Engineer: The target is a bacterial DNA-binding protein: MPKTKNLGIDLTPPAEVALAAEKGLALRRKYKRGGTNVGVARARDLKGRKSLSTQTIKRMVYFFQRHEIDKQAENFGNEDDPSAGYVAWLLWGGDPGRAWAEKLAAEIKASEGKPKDG

The starting binder is a nanobody: EVQLVESGGGLVQPGGSLTLSCAASGFTFSTYSMAWYRQAPGKKRELVAGISSQGFTKYMDSVKGRFTISRDNAKNSVYLQMNSLRAEDTAVYYCATALLIGGTYTRVWGQGTLVTVSS

The two are predicted to dock like this:
Amino acid sequence: MPKTKNLGIDLTPPAEVALAAEKGLALRRKYKRGGTNVGVARARDLKGRKSLSTQTIKRMVYFFQRHEIDKQAENFGNEDDPSAGYVAWLLWGGDPGRAWAEKLAAEIKASEGKPKDG
Amino acid sequence: EVQLVESGGGLVQPGGSLTLSCAASGFTFSTYSMAWYRQAPGKKRELVAGISSQGFTKYMDSVKGRFTISRDNAKNSVYLQMNSLRAEDTAVYYCATALLIGGTYTRVWGQGTLVTVSS
């Protein structure tokens, strides 16, 4: 793709996203619930602040859209007895990860809408 | 101020129907998932149905096929259509959401509306 737009967009997770992913991994180890192998791999990349692909950013947005309903479990957000949905939410970066991924997805889309020379 | 106000509860015979409504105010309703909980006397509160901001729904097993949760973002309202009601559905029904305020999840509850299913 000419003028790859993610080359000019920083796809490195911010510190708050990495911290949320780290919390998700810790809660998963402690309570032995939540997340799939994909979610654990996501959390490791986020915790390590590894630069992500644009495809991964879009997958994060999709995850958060599909799993928002899990917030309706009464113990969502409870770190002393977390729901499986809360652990999974954190593995993918939590609310900071959602905000970050949605912002980047919008930037990536706007950049893709400009590749033609006017 | 954040408010959730339920209405539509009442006395109904087994097999009957009721529609519960919940009017929301004080937050950006269209971006939050919503839920109905219920609590019968002497029992723990339980999640009955949830609906995401995108319209995905979940139901507890005992109400699947009988209850329908829906939302109208233009009216800041969420609904629970309850059909084929049974005595075991007797409970106070609560509208709820989880707001993220200052980094902390705060669950907001309505006042509740009583549904009694009795002969």
């Amino acid at each position: 793709m000419p003028k790859t737009k993610n080359l000019g967009i920083d796809l490195t997770p911010p510190a708050e996203v990495a911290l949320a992913a780290e919390k998700g991994l810790a809660l998963r180890r402690k309570y032995k619930r939540g997340g799939t192998n994909v979610g654990v791999a996501r959390a490791r990349d986020l915790k390590g602040r590894k630069s992500l692909s644009t495809q991964t950013i879009k997958r994060m947005v999709y995850f958060f859209q599909r799993h928002e309903i899990d917030k309706q479990a009464e113990n969502f957000g409870n770190e002393d007895d977390p729901s499986a949905g809360y652990v999974a939410w954190l593995l993918w970066g939590g609310d900071p990860g959602r905000a970050w991924a949605e912002k980047l997805a919008a930037e990536i889309k706007a950049s893709e809408g400009k590749p033609k020379d006017g | 101020e954040v408010q959730l106000v339920e209405s539509g509860g009442g006395l109904v015979q087994p097999g009957g129907s009721l529609t519960l409504s919940c009017a929301a105010s004080g937050f950006t309703f269209s971006t939050y998932s919503m839920a109905w909980y219920r609590q019968a006397p002497g029992k723990k509160r339980e999640l009955v149905a949830g609906i995401s901001s995108q319209g995905f729904t979940k139901y507890m097993d005992s109400v699947k096929g009988r209850f329908t949760i829906s939302r109208d973002n233009a009216k800041n309202s969420v609904y629970l259509q309850m059909n084929s009601l049974r005595a075991e559905d007797t409970a106070v029904y609560y509208c709820a959401t989880a707001l993220l305020i200052g980094g902390t999840y705060t669950r907001v509850w309505g006042q509740g509306t009583l549904v009694t299913v009795s002969s």

How does it sit?

Analyst: Every structure and outcome here is computed, not measured. Numbering runs sequentially along each chain. The nanobody covers a largely helical patch, with its Ser33, Ala35, Tyr37 and Leu47 around target Gln72. Its Ser53 hydrogen-bonds to target Glu68, and its Lys58 forms a salt bridge with target Asp70. In CDR3, Tyr105 hydrogen-bonds to target Asp95, and Arg107 to the backbone of target Lys71 and Ala73.

Engineer: Is predicted binding lost with asparagine in place of binder Tyr32 and leucine in place of Phe56?

Analyst: No, it's gained, and this candidate becomes the incumbent, the design that substitutions build on. In CDR1, Asn32 brushes target Glu68 and Lys71, where tyrosine had no lasting contact. In CDR2, Leu56 grazes target Gln65 and Ile69, as phenylalanine did. Binder Thr31 and Ser53 gain hydrogen bonds to target Arg98, but neither substitution can take sole credit.

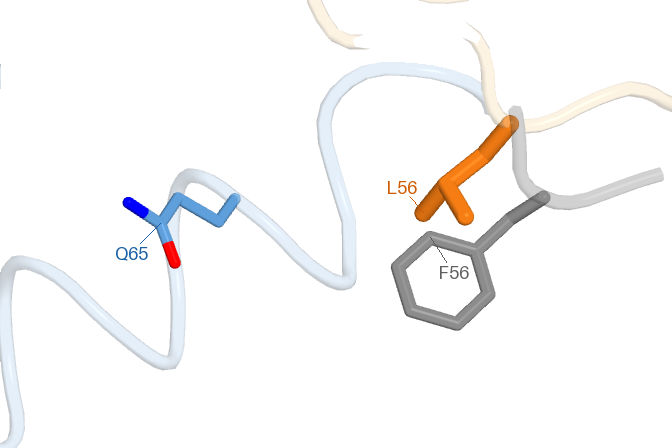
Leucine in place of binder Phe56 near target Gln65, with the old side chain gray, the new orange and the target blue. Here and below, any dashes link polar atoms that lie close in one sampled model; the text counts only contacts that most of the models share.

Engineer: Does leucine in place of binder Arg107 improve recognition?

Analyst: No, predicted recognition worsens sharply. Leucine rests against target Gln72 but cannot reproduce arginine's hydrogen bonds to the target backbone, which probably anchor this end of CDR3.

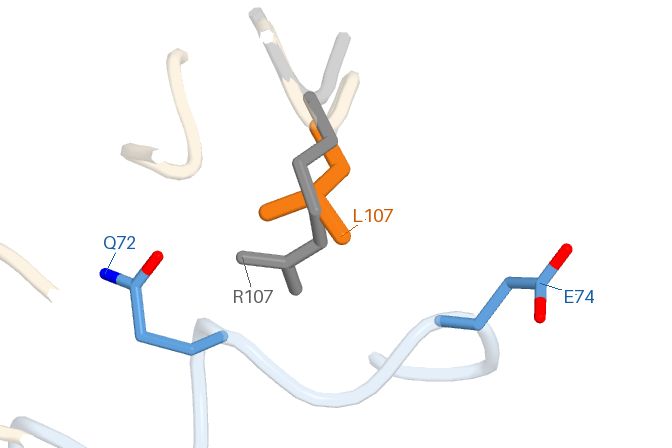
Leucine in place of binder Arg107 near target Gln72 and Glu74, with the old binder overlaid on the new pose.

Engineer: True or false: glycine in place of binder Asn32, with tyrosine in place of Ser33, changes binding very little.

Analyst: False; modelled binding deteriorates greatly. Gly32 only skims target Glu68. Binder Tyr33 touches more of the helix than serine did, but loses the backbone hydrogen bond to target Gln72, which also parts from binder Ala35. Crowding by the ring or glycine's flexibility could be responsible.

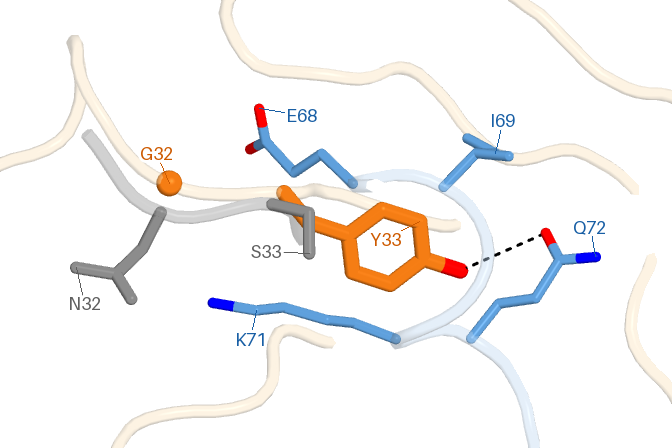
Glycine and tyrosine in place of binder Asn32 and Ser33, with target Glu68, Ile69, Lys71 and Gln72.

Engineer: Is it correct that phenylalanine in place of binder Ile51, with arginine in place of Ser53, outperforms the incumbent?

Analyst: Incorrect; it is predicted to underperform badly. Previously, Ile51 grazed target Ile69 and Ser53 hydrogen-bonded to target Glu68 and Arg98. This candidate cannot be placed reliably, so no new contacts explain the drop.

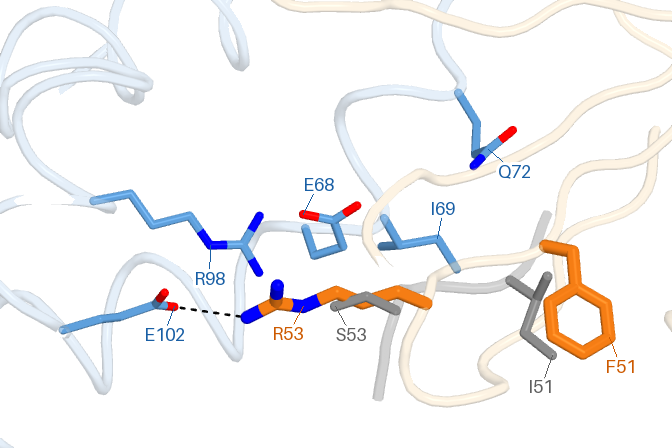
Phenylalanine and arginine in place of binder Ile51 and Ser53, with target Glu68, Ile69, Gln72, Arg98 and Glu102.

Engineer: Is binding lost with asparagine in place of binder Ala98?

Analyst: No, predicted binding improves, and Asn98 is kept. Alanine hardly reached target Lys71, whereas the amide hydrogen-bonds to the backbone of target Lys71 and Phe76. Binder Leu100 also settles against target Asp95. These gains apparently outweigh losing the bonds from binder Thr31 and Ser53 to target Arg98.

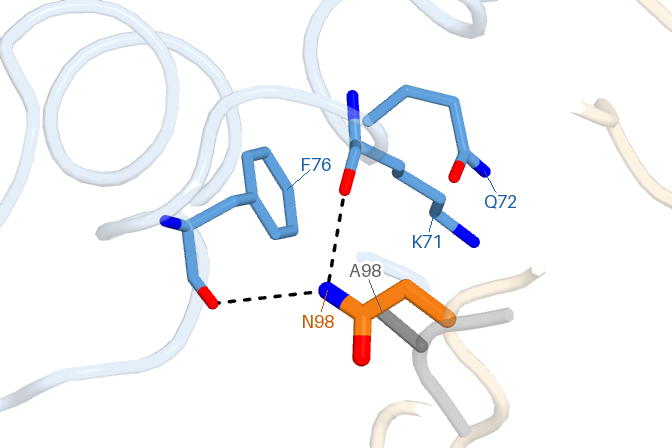
Asparagine in place of binder Ala98, with target Lys71, Gln72 and Phe76.

Engineer: Does tryptophan in place of binder Thr57 confer better recognition?

Analyst: No; predicted recognition is essentially unaffected, and threonine stays. Both merely brush target Ile69, so the added bulk seems to go unused.

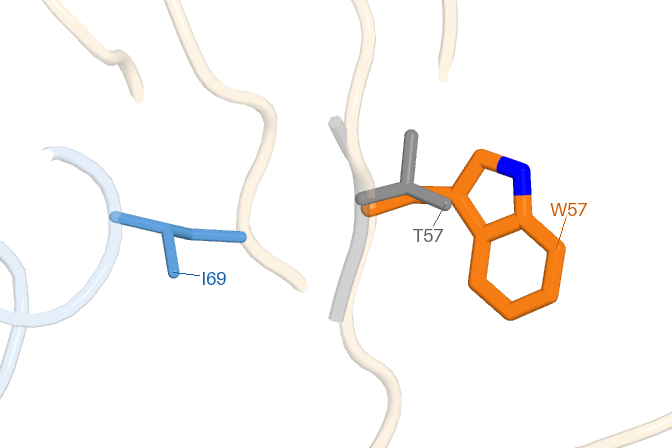
Tryptophan in place of binder Thr57, with target Ile69.

Engineer: True or false: serine in place of binder Thr97 makes little difference.

Analyst: True, by prediction, so the incumbent stands. Either residue scarcely meets target Gln72. A new backbone hydrogen bond from binder Asn98 to that glutamine brings no evident benefit.

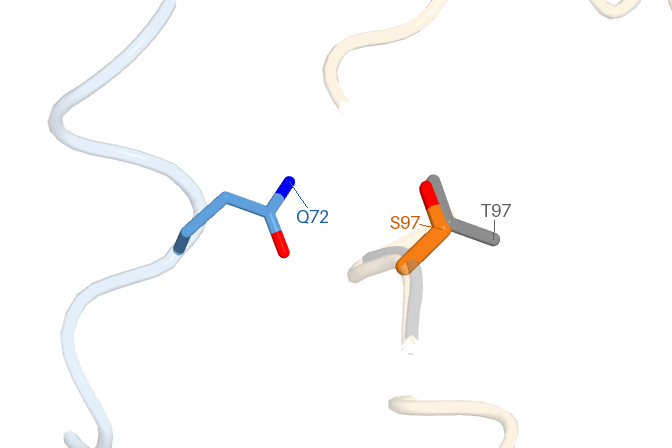
Serine in place of binder Thr97, with target Gln72.

Engineer: Is it fair to say tyrosine in place of binder Gly50 beats the incumbent?

Analyst: No; its computed binding is far poorer. Glycine only grazed target Ile69, while tyrosine bonds to that residue's backbone and presses against it and target Gln72. However, binder Ser33 and Ala35 lose their packing on Gln72, suggesting that the ring disrupts an existing fit.

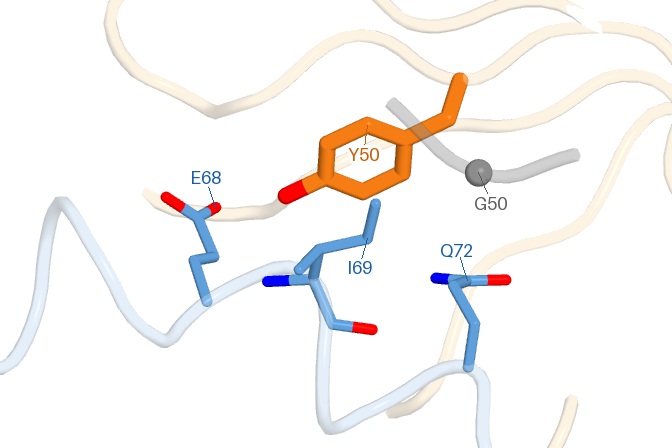
Tyrosine in place of binder Gly50, with target Glu68, Ile69 and Gln72.

Engineer: Is binding lost with serine in place of binder Thr31?

Analyst: No, it's predicted to be preserved, though threonine stays. Both lie at the fringe of target Glu68 and Arg98, where the methyl group appears dispensable.

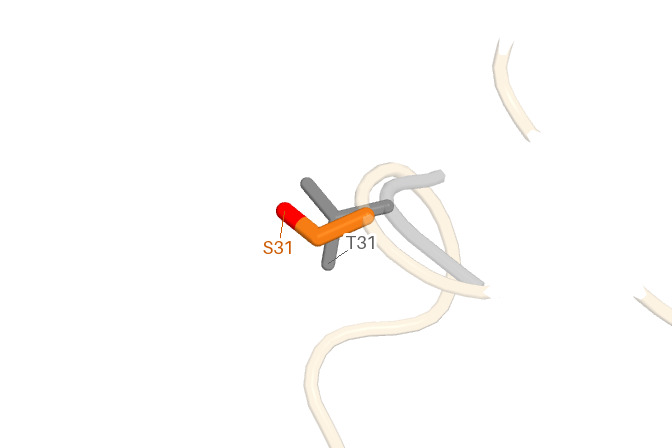
Serine in place of binder Thr31, with no target residue near enough to draw.

Engineer: Does tyrosine in place of binder Leu100 improve recognition?

Analyst: Yes, modelled recognition improves, making this the incumbent. Both side chains lie against target Asp95, so the contacts leave the gain unexplained. The flat ring may offer a better packing surface.

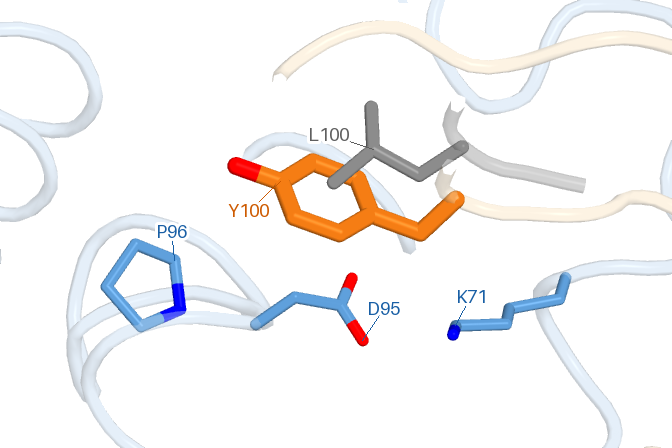
Tyrosine in place of binder Leu100, with target Lys71, Asp95 and Pro96.

Engineer: True or false: methionine in place of binder Tyr100 hardly changes binding.

Analyst: False; predicted binding deteriorates. Methionine only skims target Asp95, binder Tyr105 stops packing there, and binder Lys58 loses its salt bridge. A flexible chain may support this region less well than a ring.

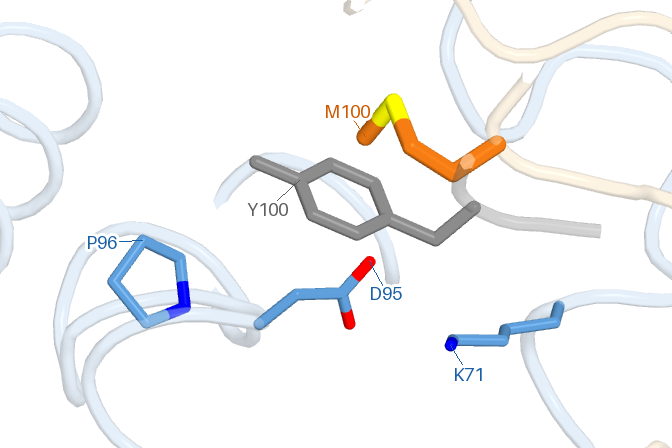
Methionine in place of binder Tyr100, with target Lys71, Asp95 and Pro96.

Engineer: Is it correct that lysine in place of binder Tyr100 outperforms the incumbent?

Analyst: Incorrect; it is expected to underperform. Lysine forms a salt bridge with target Asp95, but the packing there from binder positions 100 and 105 disappears. Charge pairing apparently does not make up for that fit.

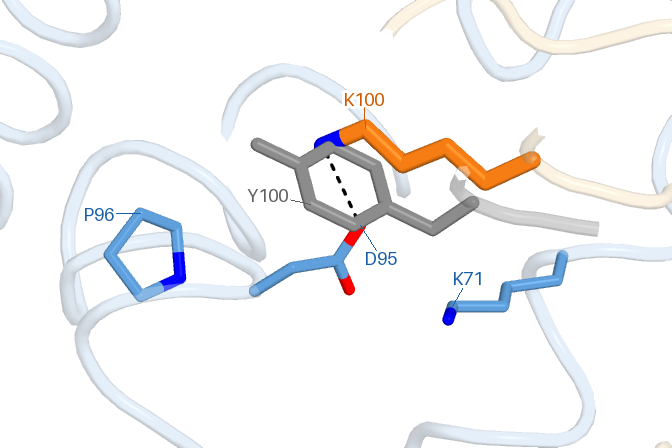
Lysine in place of binder Tyr100, with target Lys71, Asp95 and Pro96.

Engineer: Is binding lost with phenylalanine in place of binder Asn98?

Analyst: Yes, predicted binding declines steeply. The ring lies against target Lys71 and Phe76 but cannot hydrogen-bond to their backbone, and binder Ser33 and Tyr37 lose bonds too. With alanine also trailing asparagine, this spot seems to favor a compact polar group.

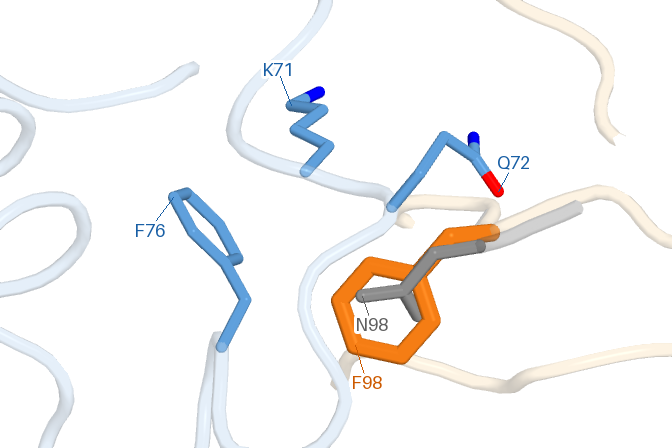
Phenylalanine in place of binder Asn98, with target Lys71, Gln72 and Phe76.

Engineer: Does valine in place of binder Ala35 confer better recognition?

Analyst: No, computed recognition worsens. Valine still contacts target Gln72, but binder Arg107 trades a backbone bond at target Lys71 for one at Gln72, and binder Leu56 leaves target Arg66. The extra bulk may shift the fit.

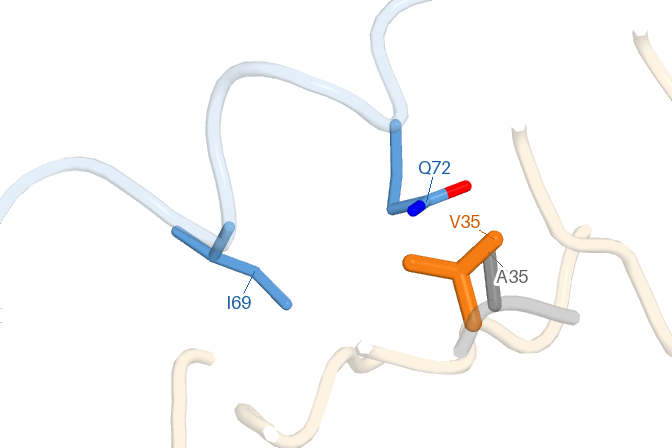
Valine in place of binder Ala35, with target Ile69 and Gln72.

Engineer: True or false: glutamate in place of binder Ser53 leaves binding much the same.

Analyst: False; modelled binding weakens. Glutamate keeps the backbone bond to target Glu68 and gains a salt bridge with target Arg98. It also gives up serine's side-chain bond and approaches the like-charged target Glu102, which plausibly costs more.

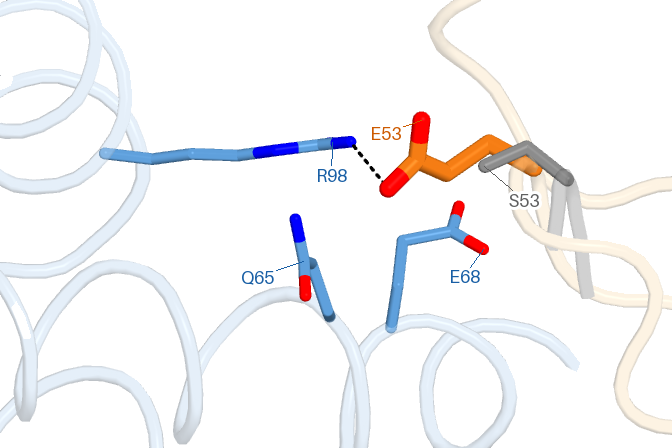
Glutamate in place of binder Ser53, with target Gln65, Glu68 and Arg98.

Engineer: Is it correct that glutamine in place of binder Thr97, with asparagine in place of Tyr100, beats the incumbent?

Analyst: Incorrect; it is predicted to fall behind. Gln97 turns a faint contact with target Gln72 into a hydrogen bond, and Asn100 adds one to target Asp95 while still packing there. Yet binder Tyr105 loses its packing on Asp95, and binder Arg107 its bond to target Lys71. The substitutions' effects cannot be separated.

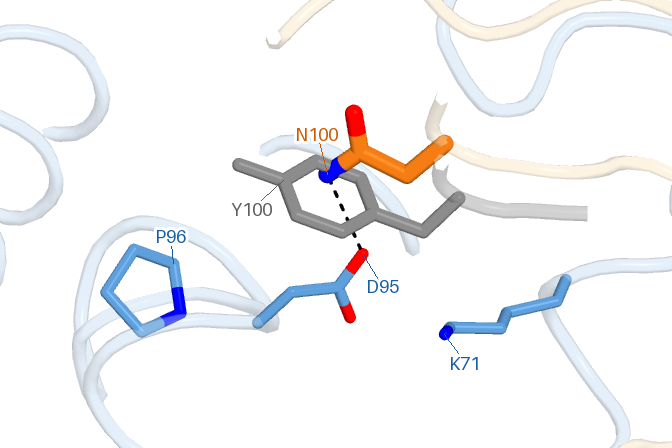
Asparagine in place of binder Tyr100, with target Lys71, Asp95 and Pro96.

Engineer: Is binding lost with glutamate in place of binder Thr31 and phenylalanine in place of Leu56?

Analyst: Yes, predicted binding declines. Glu31 stays near target Glu68 but no longer brushes target Arg98. Phe56 exchanges leucine's packing on target Arg66 for a light touch on Ile69. Charge repulsion, lost packing or both could matter.

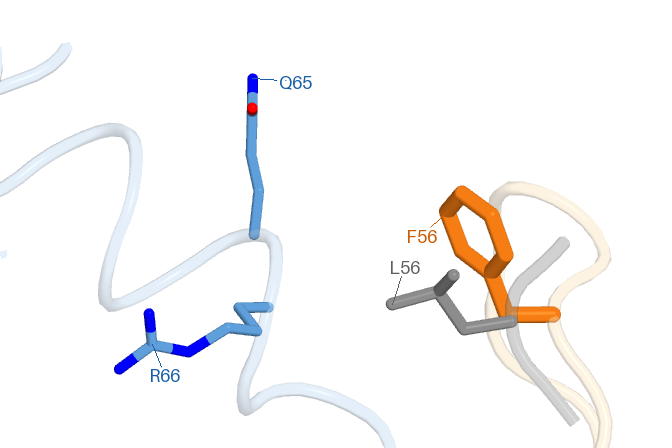
Phenylalanine in place of binder Leu56, with target Gln65 and Arg66.

Engineer: Which design is best overall?

Analyst: The one carrying Asn32, Leu56, Asn98 and Tyr100. Its interface is confidently modelled, and its predicted binding is far better than the starting design's. Its sequence is: EVQLVESGGGLVQPGGSLTLSCAASGFTFSTNSMAWYRQAPGKKRELVAGISSQGLTKYMDSVKGRFTISRDNAKNSVYLQMNSLRAEDTAVYYCATNLYIGGTYTRVWGQGTLVTVSS

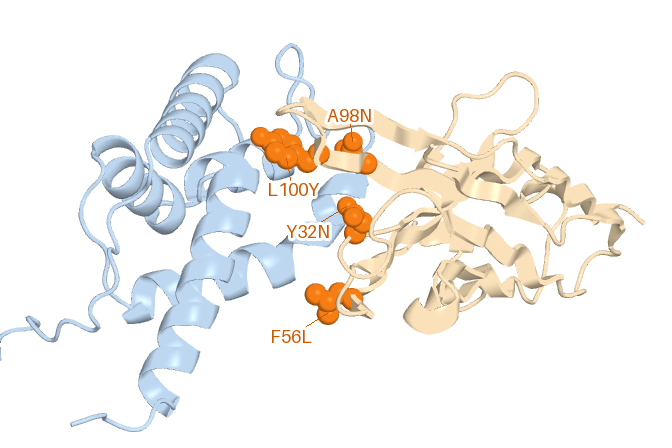
The final complex, with the target pale blue, the binder pale orange and the substituted side chains as orange spheres.

Engineer: What does this target want from a binder?

Analyst: The predictions favor hydrogen bonds to the target backbone between Lys71 and Phe76, supplied by binder Tyr37, Asn98 and Arg107. They favor small binder residues, Ser33, Ala35 and Gly50, that leave room for target Gln72, and the rings of binder Tyr100 and Tyr105 against target Asp95. In CDR2, Ser53 bonds to target Glu68, Leu56 rests on target Arg66, and Lys58 pairs with target Asp70. Binder positions 31, 57 and 97 each tolerate the single substitution tried.

The predictions disfavor bulk around target Gln72, hydrophobic replacements for binder Asn98 or Arg107, glutamate at binder position 53, and flexible chains in place of binder Tyr100. A new salt bridge or hydrogen bond does not appear to pay when it displaces the contacts already there.